Interface mutations in a minibinder against ATP synthase subunit delta

A tryptophan flanked by an aspartate and several aliphatic residues marks the largely helical site considered here on ATP synthase subunit delta from Acholeplasma laidlawii. All structures and binding effects described below come from computation, and none has been measured.

Target sequence: MTSTIYSDALFKLALKEDAIESIIEQFETFVSLARDYPDWIVLLDSPMIRNRVKNKMLTELGIFDALFMNFLMLLVRHHQVRLYEDIYEQWIAKSRLNQKIAYVQLYSAKPLSKKRLNQLKEEIQDYLPGLEIEFNQHIDPTLIEGVKMTYQGRSIERSLKKALDDMRTNI

Starting binder sequence (79 residues): MFTREELRELVRSAASSEESGSELLALIDSNDDLSEEIKSAFRHLIKQLPEAAKENDPKKATILARLIYSFLIFLFGPK

The two are predicted to dock like this:
Amino acid sequence: MTSTIYSDALFKLALKEDAIESIIEQFETFVSLARDYPDWIVLLDSPMIRNRVKNKMLTELGIFDALFMNFLMLLVRHHQVRLYEDIYEQWIAKSRLNQKIAYVQLYSAKPLSKKRLNQLKEEIQDYLPGLEIEFNQHIDPTLIEGVKMTYQGRSIERSLKKALDDMRTNI
Amino acid sequence: MFTREELRELVRSAASSEESGSELLALIDSNDDLSEEIKSAFRHLIKQLPEAAKENDPKKATILARLIYSFLIFLFGPK
């Protein structure tokens, strides 16, 4: 819920400013730094450090433009920088759709080969016409067999036939 | 009280080796206004400097040094 509010706000702003690609690059840079240095996130979200200091720390990096800096300062002000990964995942999905890319969540018990991934893309392409498919792979050892795919919170498997049937019923 | 130049030198020294970073770590540990959570996070960042400095990605080492330096300015720098 809260992450959705932030991702929606960033998407609207980036779209208005024609900055979606620039923000993708900057957000990926931020995520990479946060993953390499999680203690940095601890410091940014700490209520013991004043927001003015945190803003100066971000400015000293000199790698983010004004639009993305304003977004980071918003997260700092609300002590929610720790949500960055969930916000990023939601935001990138919205942004890729704007670029005609379907960002599909893929769950499997074991990592899939590139060959198998390409076969899956071909199998589901008709369900996502006009979109280039990219998978975000997740390993779920609790899956008994097969793969689970979701797009925009809906399953894309053999049950996509059901979604098409539902559309015909409602016409 | 430290000048900006002195703080830069502390960071540069800490990047050369873990032994050289002991002065900076002691400075952090001696600050009575910092919680242990903050001190621990800062110590971990400082201890990563030598490894980052040896990698083939000098931008990463520069960014980490700037992260640390910006906190030092806050803690010990001119007002």

Helix 3 of the binder lies along target Y37, D39, V42, L43 and I49. Helix 4 covers target W40 and reaches from L33 and D36 to V53, M57, E60 and L61. Each candidate carries one binder mutation and is compared with the reference, the best design so far, which is initially the starting sequence.

K60H is predicted to be deleterious. The binder's lysine, on helix 4, forms a salt bridge with target D36. Histidine hydrogen-bonds to that aspartate and touches target L33, but it is shorter and mostly uncharged, so the loss of the charge pair is a plausible cause.

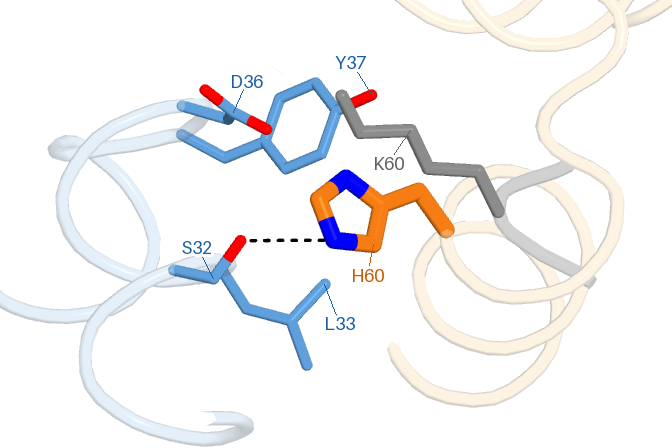
K60H beside target L33 and D36, with the old side chain in gray, the new one in orange and target residues in blue. Throughout, dashed lines are the polar contacts of just the one model drawn; some don't hold up in repeat predictions, and the text doesn't count them.

R66G is predicted to be roughly neutral. The arginine on binder helix 4 rests against target L61 and hydrogen-bonds to its backbone, whereas glycine only grazes that residue. These contacts apparently contribute little, and the reference keeps R66.

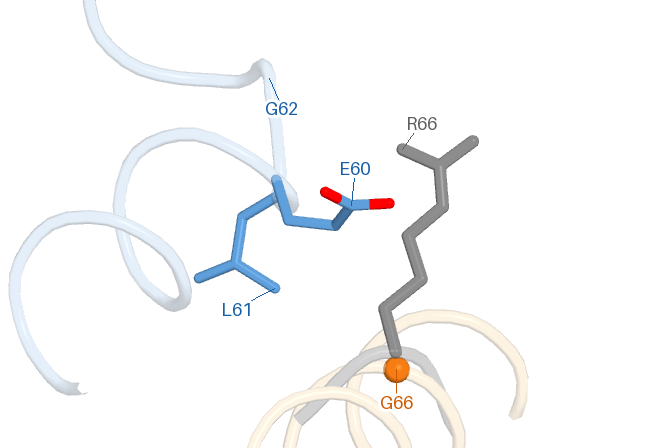
R66G near target E60, L61 and G62.

With L45W, the candidate is expected to be a weaker binder. The leucine projects from helix 3 against target Y37 and D39. No reliable bound arrangement emerges for the tryptophan, so its contacts are unknown, although its two fused rings may be too bulky for this spot.

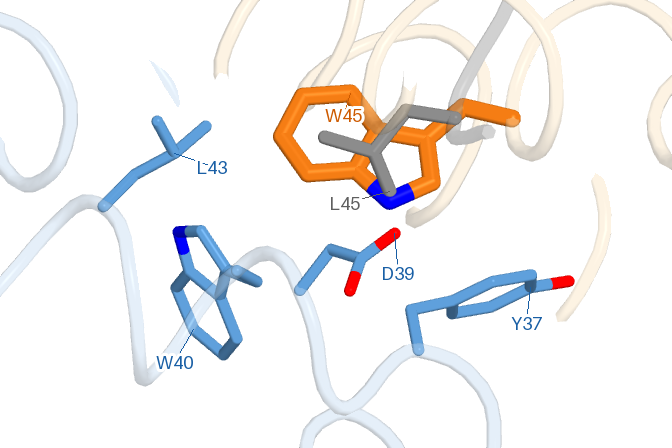
L45W with target Y37, D39, W40 and L43.

A41V is predicted to be strongly deleterious. The alanine on binder helix 3 nestles among target D39, V42 and L43, and the valine candidate cannot be placed on the target with confidence. Valine branches close to the backbone, which could crowd this close approach, and it is also less suited to a helix.

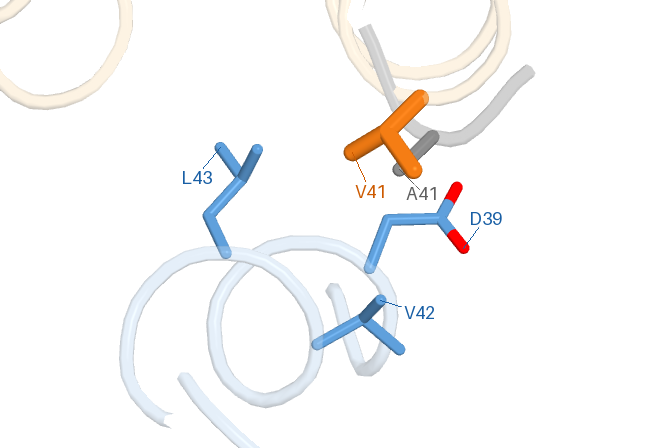
A41V among target D39, V42 and L43.

The I38M candidate is expected to bind more weakly. Isoleucine at this helix 3 position contacts target L43 and I49. Methionine is also hydrophobic, but longer and more flexible, and may fit the pair less well. Its binding mode is too uncertain to test that idea.

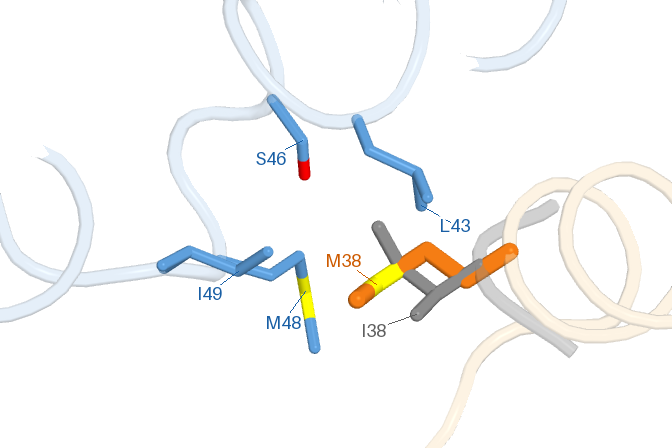
I38M near target L43, S46, M48 and I49.

For A41L, the predicted effect is deleterious. Leucine touches the same target residues as alanine, D39, V42 and L43, but binder E37 loses its contact with V42, as though the extra volume pushes the helix away. Both larger residues fall short of alanine, suggesting limited room. Valine may fare worse because its branch lies nearer the backbone.

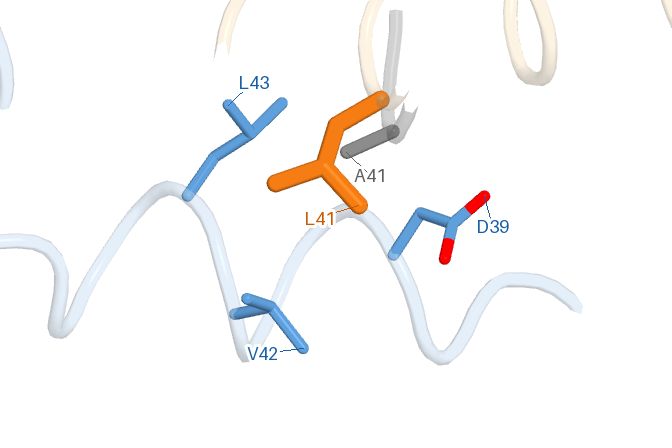
A41L among target D39, V42 and L43.

L45Y is expected to give a weaker binder. Tyrosine replaces the leucine lying against target Y37 and D39, and, as with tryptophan, the modelled complex is unreliable. The two results suggest that this position suits a medium aliphatic side chain better than a large ring.

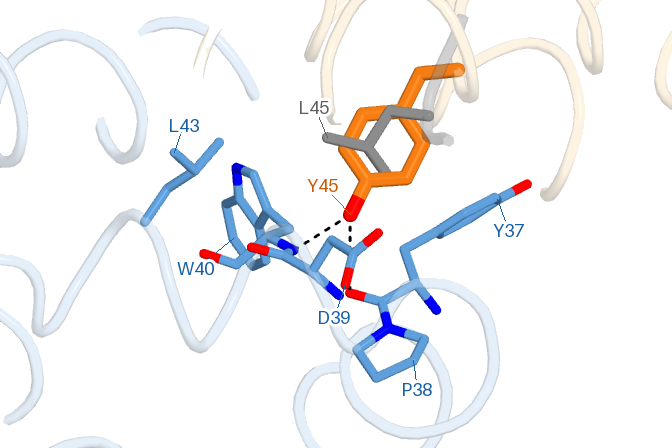
L45Y with target Y37, D39, W40 and L43.

The prediction for H44Y is strongly deleterious. The histidine on binder helix 3 lies against target D39 and hydrogen-bonds to it, while the tyrosine candidate yields no dependable placement. Tyrosine can also donate a hydrogen bond, but its hydroxyl sits farther from the backbone and may overshoot the aspartate.

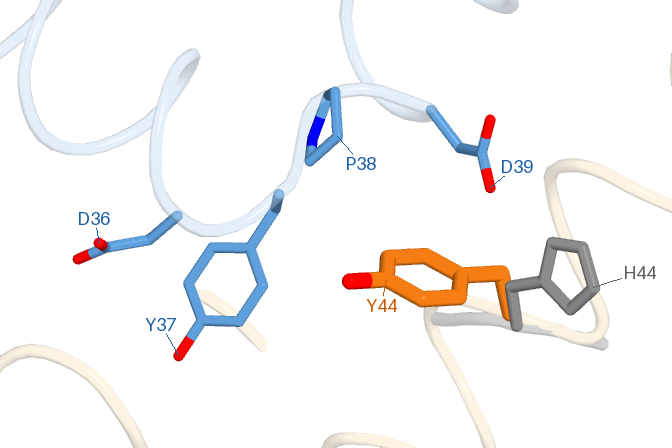
H44Y beside target Y37, P38 and D39.

F74Q is predicted to be strongly beneficial. The phenylalanine, near the end of binder helix 4, contacts only target V53, whereas glutamine lies against K56 and M57. A flexible polar side chain may suit this edge of the site better than a rigid ring, though the new contacts alone do not account for so large a gain.

This candidate becomes the reference, and F74Q is carried forward. In its model, binder F71 contacts target W40, L43, V53 and M57, and binder F42 touches target L43.

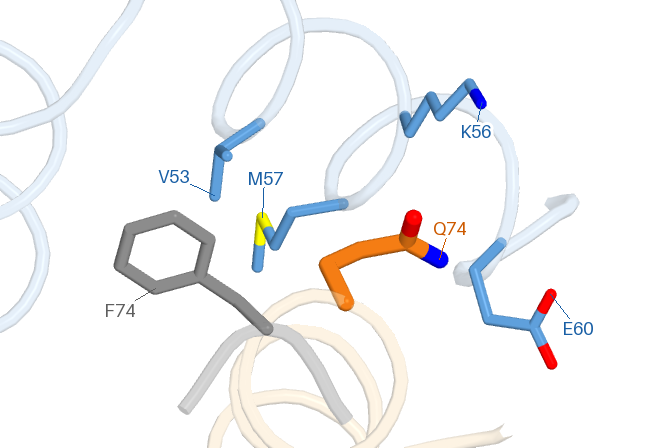
F74Q near target V53, K56 and M57.

With F71V, the candidate is expected to be a much weaker binder. The phenylalanine reaches from helix 4 into the hydrophobic cluster of target W40, L43, V53 and M57. Valine retains only M57, and binder F42 also loses its contact with L43. The short side chain probably leaves the center of the interface underfilled.

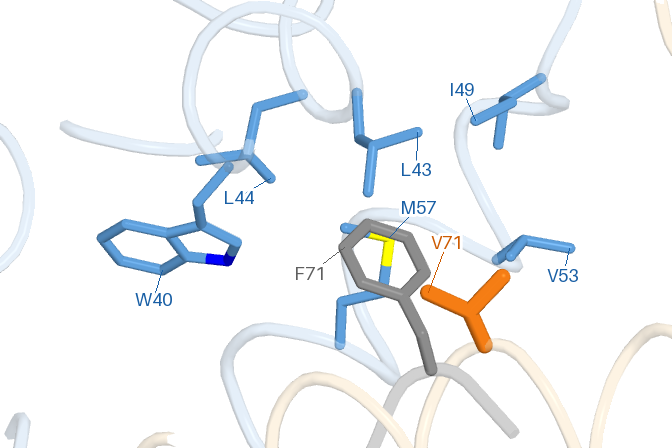
F71V facing target W40, L43, V53 and M57.

F71I is predicted to be deleterious. Isoleucine keeps target L43 and M57 but reaches neither W40 nor V53. Binder F42 again parts from L43, and a new contact between binder Y69 and target E60 does not compensate. The penalty is smaller than for valine, consistent with a pocket that rewards greater hydrophobic reach.

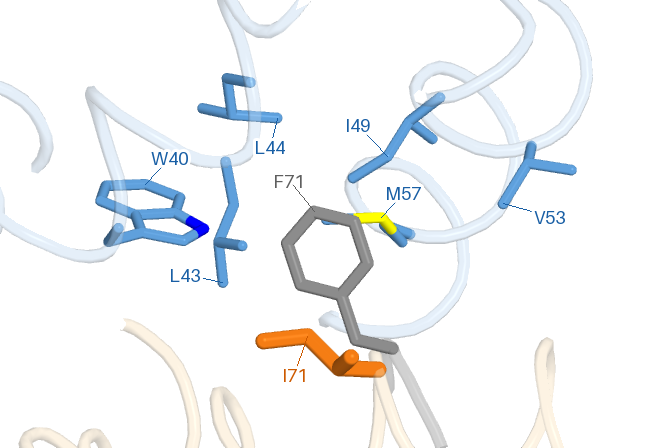
F71I facing target W40, L43, V53 and M57.

The S70W candidate is expected to be a weaker binder. Serine on helix 4 sits against target M57 and E60, and tryptophan keeps both while adding K56. Binder S35 also gains target M48, but binder I38, R66 and Q74 lose their packing against target I49, L61 and K56, respectively. The large ring seems to make its contacts at the expense of the surrounding fit.

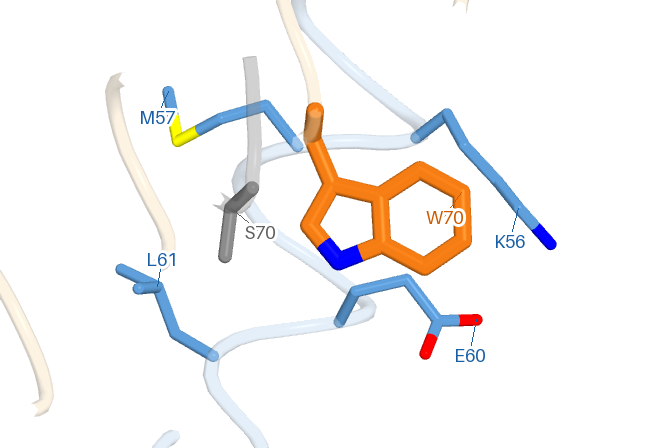
S70W beside target K56, M57, E60 and L61.

For L64V, the predicted effect is deleterious. Both side chains contact target Y37 from binder helix 4, but with valine, binder S70 no longer touches target E60. The shorter, less helix-friendly residue may cover the tyrosine less well or shift the helix, although the contacts offer only a partial explanation.

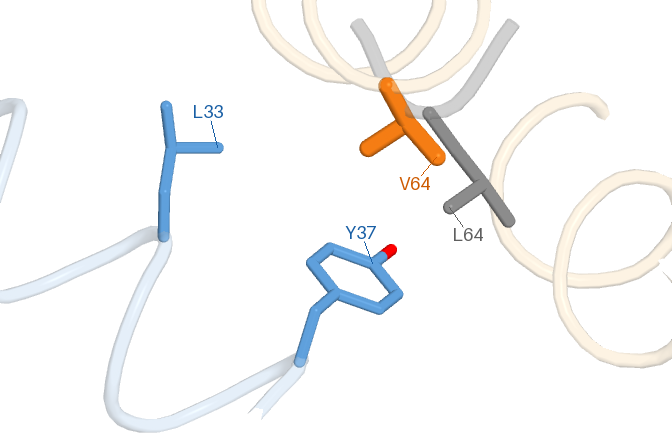
L64V near target L33 and Y37.

H44F is expected to produce a much weaker binder. In the present reference, the histidine still lies against target D39, though without the hydrogen bond seen at the start. The phenylalanine candidate has no trustworthy bound model. Together with the tyrosine result, this suggests that a compact polar ring suits the aspartate's surroundings better than a larger, more hydrophobic one.

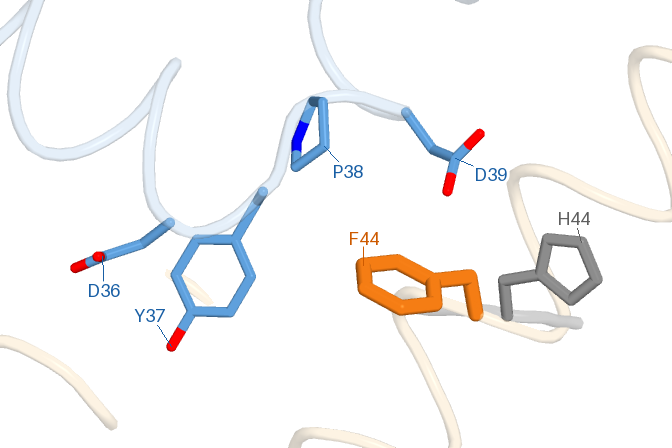
H44F beside target Y37, P38 and D39.

S70P is predicted to be beneficial. Proline keeps the serine's contact with target M57 and gives up E60. Binder Q74 now lies against target I49 and hydrogen-bonds to the backbone of M48 and R50. Meanwhile, binder I38 and I63 lose their contacts with target I49 and L33, and binder R66 loses its hydrogen bond to L61.

Proline often bends a helix, and here it may reposition the end of helix 4 so that the glutamine meets the target loop. The new hydrogen bonds could then outweigh the losses. This candidate becomes the reference.

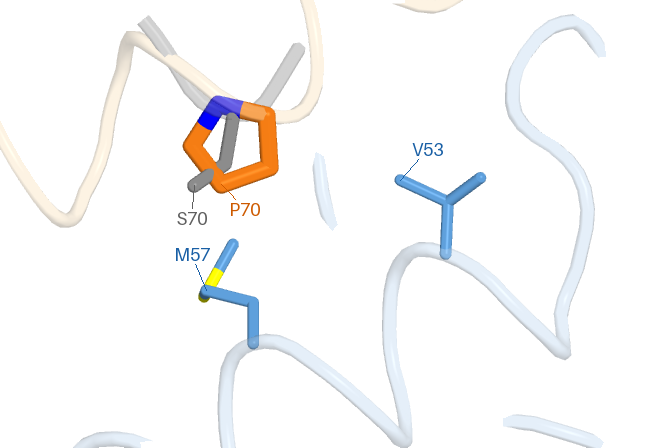
S70P near target V53 and M57, with the old binder superimposed on the new pose.

The best design overall is S70P+F74Q. It is expected to be a much stronger binder than the starting design, and its interface is modelled with confidence.

Final binder sequence: MFTREELRELVRSAASSEESGSELLALIDSNDDLSEEIKSAFRHLIKQLPEAAKENDPKKATILARLIYPFLIQLFGPK

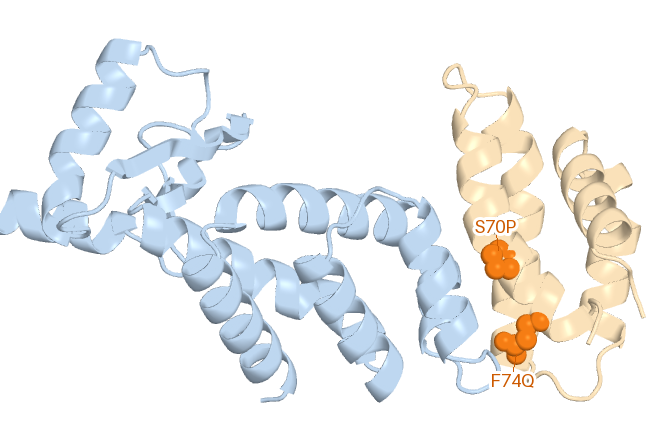
The final complex, with the target in pale blue, the binder in pale orange and the side chains changed by S70P+F74Q as orange spheres.

For this target, the predictions favor a large hydrophobic ring at binder position 71, where phenylalanine finally contacts target W40, L43, I49, V53, K54 and M57. Aliphatic side chains surround it: binder I38 against target L43, and binder L45 and L64 against target Y37. Binder L67, which spans target Y37, W40 and L61, remains untested. Near target D39, the preference is for a small alanine at binder position 41 and a polar histidine at 44.

At the end of helix 4, the predictions favor glutamine at 74, whose amide can bond to the target loop backbone, together with proline at 70, which is tested only alongside that glutamine. Lysine is preferred to histidine at 60, although its salt bridge is absent from the final model, and R66 appears dispensable. The changes to avoid, on these predictions, are added bulk at binder position 41, large aromatic rings at 44, 45 or 70, shorter side chains at 64 or 71, and methionine at 38.